We start with a nanobody of 115 residues, posed against the NAD(P)H-flavin reductase of Psychromonas. Every structure and every change in binding described here comes from computation, and none has been measured.

Target sequence: MPQVTCNVASIEKLNAFLYRIFLAPTKAVSFKAGQYVSVIMGEGDKRHFSIANTPSSELVELHIGATPDNKYAMQVVEKMQSGEPVEVEIANGAAYLREESTRPIILMAGGTGFSYVKSILEQIVEANLENPVYLYWGVKEYSHFYFEDQAKSWSEEHNNIHFHPVVELPEEDWLGKHGYVHQAVLDEFEDLSEFDIYIVGRFEMAKVAREDFIKRGAVIDNIYGDAFAFI

Starting nanobody: QVQLQESGGGLVQAGGSLRLSCAASGSDFSTSMRTWYRQAPGKQREWVATMLKSGRTLYASSVEGRFTLSRDNAKNTVYLQMNSLKPEDTAVYYCNLLRDGDNYWGQGTQVTVSS

Computed backbone of the complex, before any changes:
């Protein structure tokens, strides 16, 4: 993949652990919604982050979860906060949106994997795709939703988009879905054979989800997730 | 070698205005990306505003609605109009110019907003 120098066009902290960063590539770039960049930190040191916007933008949007105990992400944020240019590979990943498909779509994300889903949903809206879209976004506790209002707005503004927030450890006043996000999908659909399914999150969650979805009829060639490249 | 010169800083009372300039000398950089950062004593450098190559502008949430970027391509200069200034805007303001992966910084201009 071509290596491109990018300038940091903006960097803001959204909450205690999450940064929203826009990169301005110095050369024209192309990517597909659902792909990721690799930030080059040195020889043999590449750090991967999902692209959170669409290919039509002149900027590349990243959501970077960075806490003191996560040096992988924190070092990237610190470099970008300095205002130094960054070298990136744009773009990697095979789990991009299949725009030619007319199948209904399940988008399943854990935690900060929402950036991947945001890229895909924005492309669906921008390209006026009419596929039914079922977004399942699972977080450990309610306070971990960082774009819940945006996700609600998509479902309110577009009749083909359905948002299902899932909280693993709910407070007693939570009235929505709870537990594991992939189980929320299984609870709603008896037969997954007609769906395109996009999965982002921790490797073990993605692995279990794919195995269970196949048992429920999902077609393996219609299940997408970059975690599966490691199997 | 490209030189960036910031100017227009100074002391101003809260609610006042200042206009910072970032002039580039050497080659024509009229279409280069220009970014303003600021740094208060004891704090990390903070992104303020960006003029993209296309002319599109981006602003940090802390300054949006109060600060406005503009440019004069004939003078290779980007301006930061700062209105409704607050004491928390007190900092050294740095201009950054980015062209073809090359990164150029000015020496900075002090803005002090008294309460």

Numbering runs sequentially along each chain, not by an antibody scheme. The nanobody lies across the target strand running from T5 to E12 and reaches two nearby loops. Its W47 and T50 hydrogen bond to the backbone of target A9, and its S61 to target E12. CDR2 faces the target loop carrying E58 and L59, while CDR3 and framework residues Y37 and W105 gather around target G83 and P85.

What do T50F, L98F and G101I do together? In CDR2, T50 bonds to target A9; in CDR3, L98 rests on target N7 and G101 grazes target T5, T26 and P85. The calculation strongly disfavors this candidate and finds no reliable pose. Phenylalanine lacks threonine's hydroxyl, so a lost hydrogen bond at position 50 is a plausible cause, though the mutations cannot be separated.

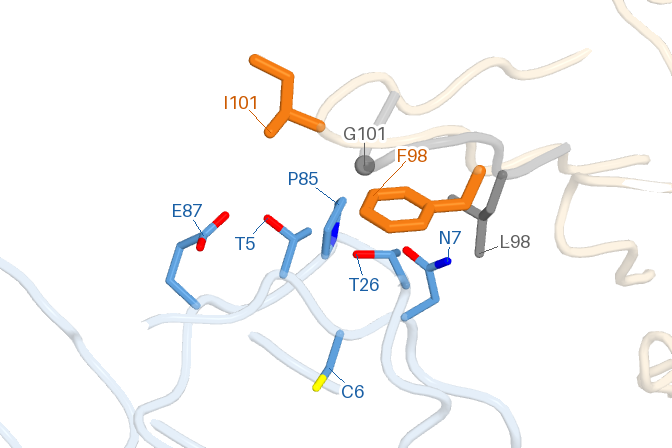
L98F and G101I are overlaid on the earlier pose near target T5, N7 and P85, with old side chains gray, new ones orange and target residues blue. The close-ups each come from a single predicted structure, whose polar contacts are dashed; the discussion ignores those that don't recur across predictions.

How about L52D, Y59N and N103Q? L52 in CDR2 lies against target E58 and L59, Y59 in the same loop skims target E12, and N103 in CDR3 meets target P85. The candidate is disfavored, and its placement is uncertain. Aspartate may be unwelcome because it replaces a nonpolar contact with a negative charge beside target E58.

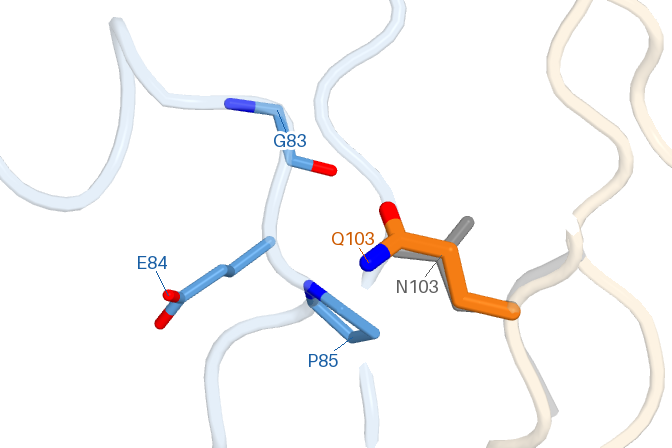
N103Q is overlaid on the earlier pose beside target G83, E84 and P85.

What if only CDR3 changes, through G101Y and N103D? The glycine sits lightly by target T5, T26 and P85, and the asparagine leans on that same proline. This pair is heavily disfavored. No dependable pose emerges, so crowding by the tyrosine, or repulsion between the aspartate and target E84, remains a guess.

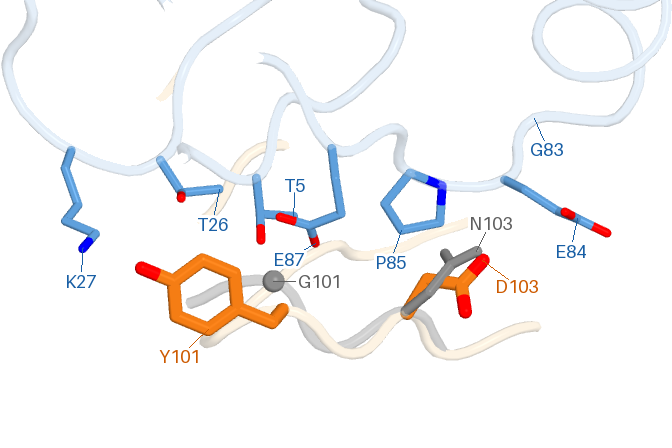
G101Y and N103D are overlaid on the earlier pose near target T26, E84 and P85.

And what if only CDR2 changes, through L52D, R56L and L58Q? L52 presses on target E58 and L59, R56 just reaches them, and the nanobody's L58 covers target A9. The calculation disfavors this by a wide margin and cannot place the nanobody with confidence. Making both leucines polar probably erodes a small hydrophobic patch, while the loop also grows more negative near an acidic target residue.

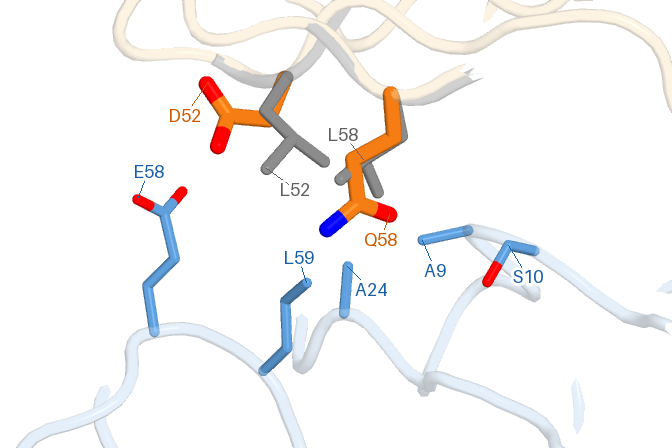
L58Q and L52D are overlaid on the earlier pose by target A9, E58 and L59.

How do L52F, Y59W and L98I fare, each keeping its residue's general character? The originals contact target E58 and L59, brush target E12, and rest on target N7, respectively. They are strongly disfavored as a set. There are no trustworthy new contacts to read, but the result suggests that shape matters as well as hydrophobicity.

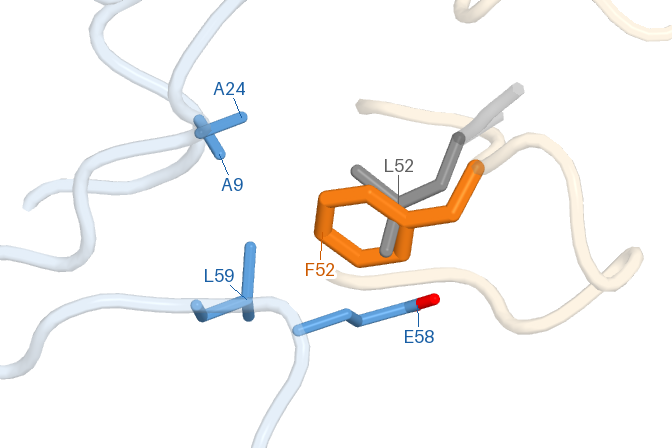
L52F is shown with target A9, A24, E58 and L59.

What would you expect from L58Q, L98I and G101V? The two leucines sit on target A9 and N7, and the glycine hardly reaches target T5, T26 and P85. The candidate is sharply disfavored, with no settled pose. Isoleucine and valine both branch next to the backbone and might restrict CDR3, although losing the leucine over target A9 could matter as much.

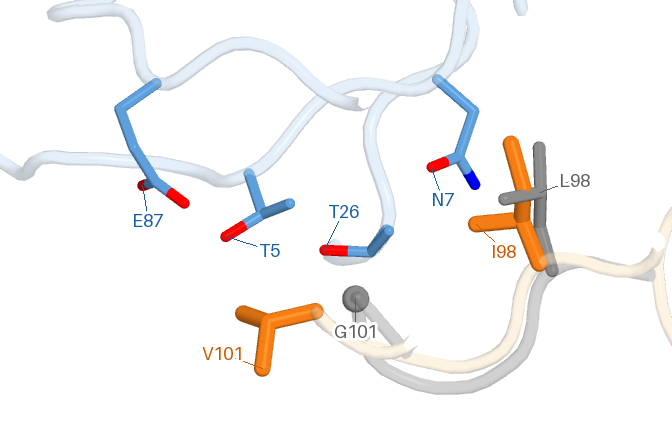
L98I and G101V are overlaid on the earlier pose near target T5, N7 and T26.

What happens with R56E, L98F and N103M? Still in the starting design, R56 lies at the edge of target E58 and L59, L98 on target N7, and N103 on target P85. The calculation favors this candidate, and all three mutations carry forward as the best design so far. F98 spreads across target T5, C6, N7, T26 and P85, and M103 keeps the proline contact. That broader packing may outweigh two apparent costs: E56 brings a like charge near target E58, and W47 no longer packs against target A9.

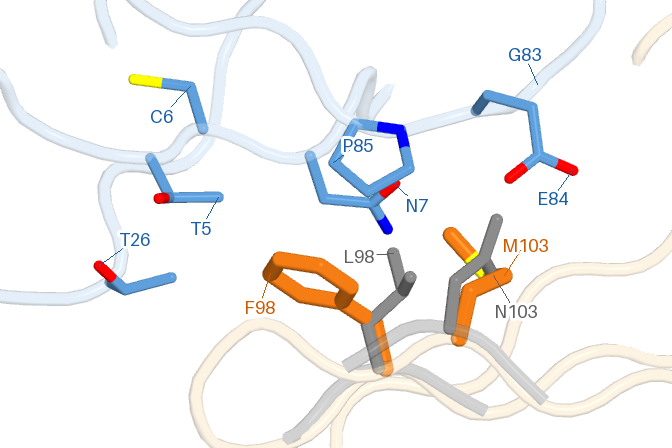
L98F and N103M are shown among target T5, N7, T26 and P85.

From there, what comes of M33Y, T50M and F98L? M33 in CDR1 touches target N7 and A9, T50 bonds to the backbone of target A9, and F98 covers the patch around target N7 and P85. The set is strongly disfavored and yields no credible pose. Methionine cannot supply threonine's hydroxyl, and tyrosine may be too large so near the strand, but neither is tested alone.

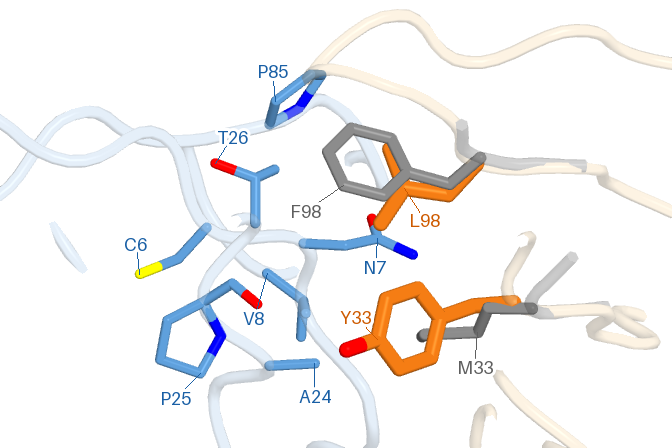
F98L and M33Y are overlaid on the earlier pose near target N7, V8 and P85.

How does the design respond to L52I, L58M and G101L? L52 now rests on target L59 and the nanobody's L58 on target A9, while G101 remains just within reach of target T5, T26 and P85. The calculation disfavors the change. I52 contacts target E58 and L59, M58 moves onto target F22 and L59, and L101 meets target T5. Leaving target A9 may be the cost, though these contacts do not clearly explain the result.

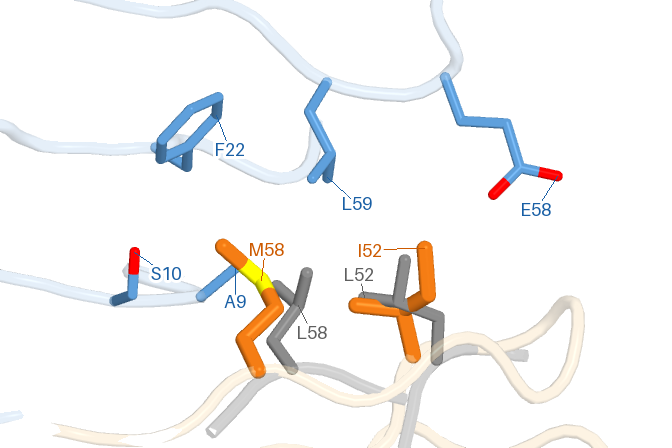
L58M and L52I are shown with target A9, F22, E58 and L59.

What about M33Q with F98L? The methionine lies on target N7 and A9, and the phenylalanine spans target T5, C6, N7, T26 and P85. This candidate is heavily disfavored, and its position is unresolved. Leucine may surrender the ring's reach without offering a polar bond in exchange, but its share of the loss is unknown.

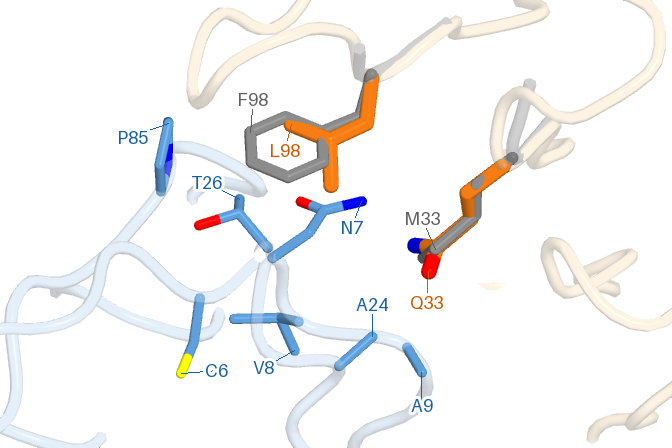
F98L and M33Q are overlaid on the earlier pose by target N7, V8, A9 and P85.

Where do S54K, E56N and F98M lead? S54 in CDR2 only grazes target E58, E56 holds its negative charge near that same residue, and F98 occupies the patch around target N7. The calculation strongly disfavors the combination and gives no reliable pose. Removing the charge clash is evidently not enough; perhaps flexible methionine holds the patch less well than the ring.

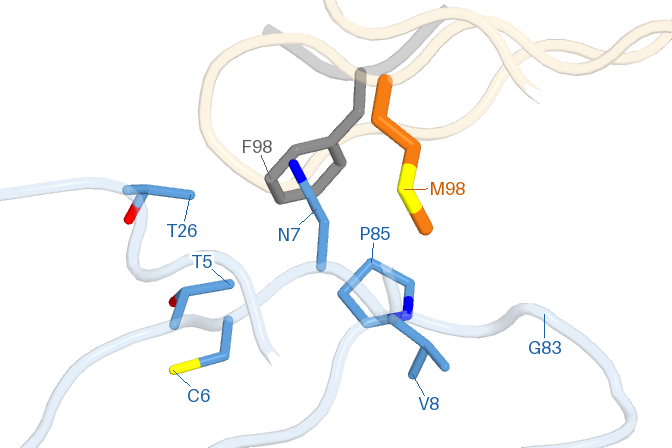
F98M is shown with target T5, N7, T26 and P85.

What do you predict for M33Q, E56R and M103S? M33 contacts target N7 and A9, E56 faces target E58, and M103 leans on target P85. This candidate is favored and becomes the best design so far, with all three mutations kept. Q33 stays against target N7 and adds a hydrogen bond to the backbone of target V8, the restored R56 forms a salt bridge with target E58, and S103 still touches the proline. Turning repulsion into attraction probably helps, as may the new bond. Glutamine's success in this company also suggests that F98L was the problem in the earlier pair.

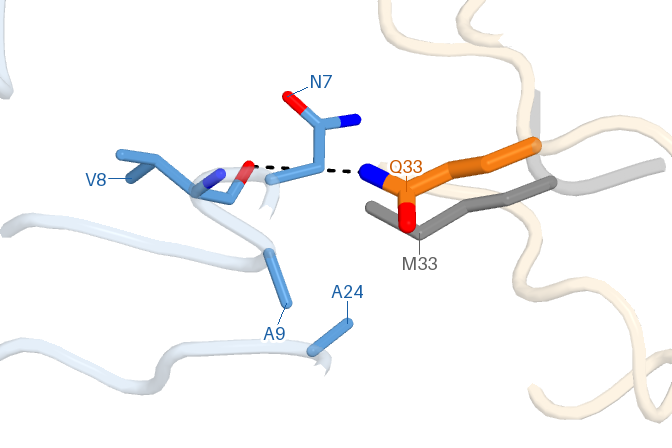
M33Q is shown beside target N7, V8, A9 and A24.

How do L58Y, F98L and D102Y play out on that background? The nanobody's L58 sits on target A9, F98 lies between target N7 and P85 and their neighbors, and D102 in CDR3 has no consistent target partner. The candidate is disfavored by a large margin and cannot be placed securely. Each return to leucine at position 98 has accompanied a steep loss, though here tyrosine could also crowd target A9.

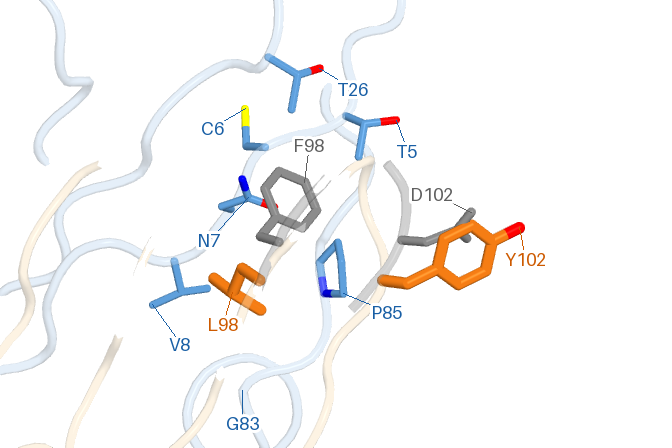
F98L and D102Y are shown near target T5, N7, T26 and P85.

What follows from S54K and F98T? S54 at this point hydrogen bonds to target E58, and F98 still covers target T5, C6, N7, T26 and P85. The calculation favors the pair, and both are kept. K54 makes no lasting target contact, while T98 hydrogen bonds to target N7 and stays against target P85. S103 exchanges its proline contact for a hydrogen bond to target E84. These polar bonds plausibly repay the lost packing, although lysine might contribute through longer-range attraction to this acidic surface.

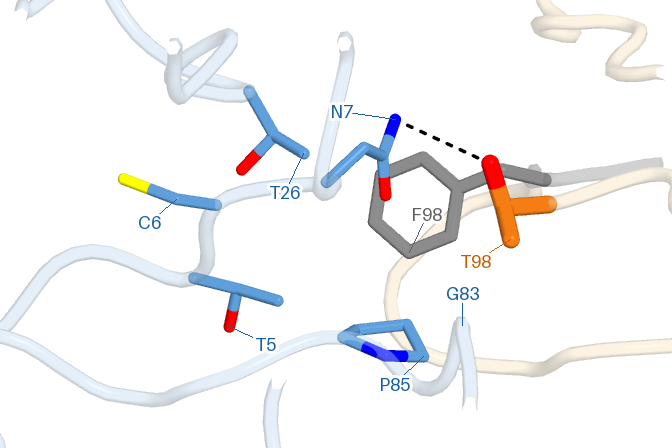
F98T is shown with target T5, N7, T26 and P85.

That candidate is the best overall, and the calculation strongly favors it over the start. Its net mutations are M33Q, S54K, L98T and N103S, and its interface is predicted with confidence.

Final nanobody: QVQLQESGGGLVQAGGSLRLSCAASGSDFSTSQRTWYRQAPGKQREWVATMLKKGRTLYASSVEGRFTLSRDNAKNTVYLQMNSLKPEDTAVYYCNLTRDGDSYWGQGTQVTVSS

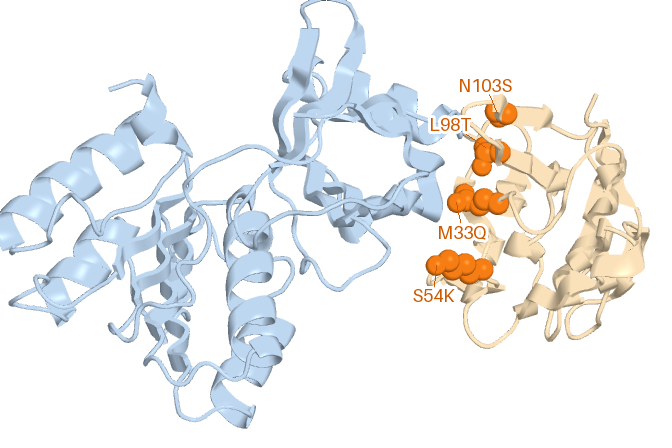
The whole final complex shows the target in pale blue and the nanobody in pale orange, with side chains that differ from the start as orange spheres.

So what does this target want from a binder? The predictions favor hydrogen bonds along its exposed strand: nanobody Q33 to the backbone of target V8, W47 and T50 to the backbone of target A9, and S61 to target E12. Beside them, they favor leucines at nanobody positions 52 and 58, covering target L59 and A9, and arginine at 56 to pair with target E58. At nanobody position 98, both a broadly packing phenylalanine and a threonine bonded to target N7 appear in favored designs, with threonine in the best. Small, polar S103 joins framework W105 in bonding to target E84.

The predictions go against candidates that put large nonpolar residues at nanobody position 50, replace L52 or L58, enlarge G101, or introduce isoleucine, methionine or a restored leucine at 98. Those mutations always come with others, so each is a caution and not an isolated effect.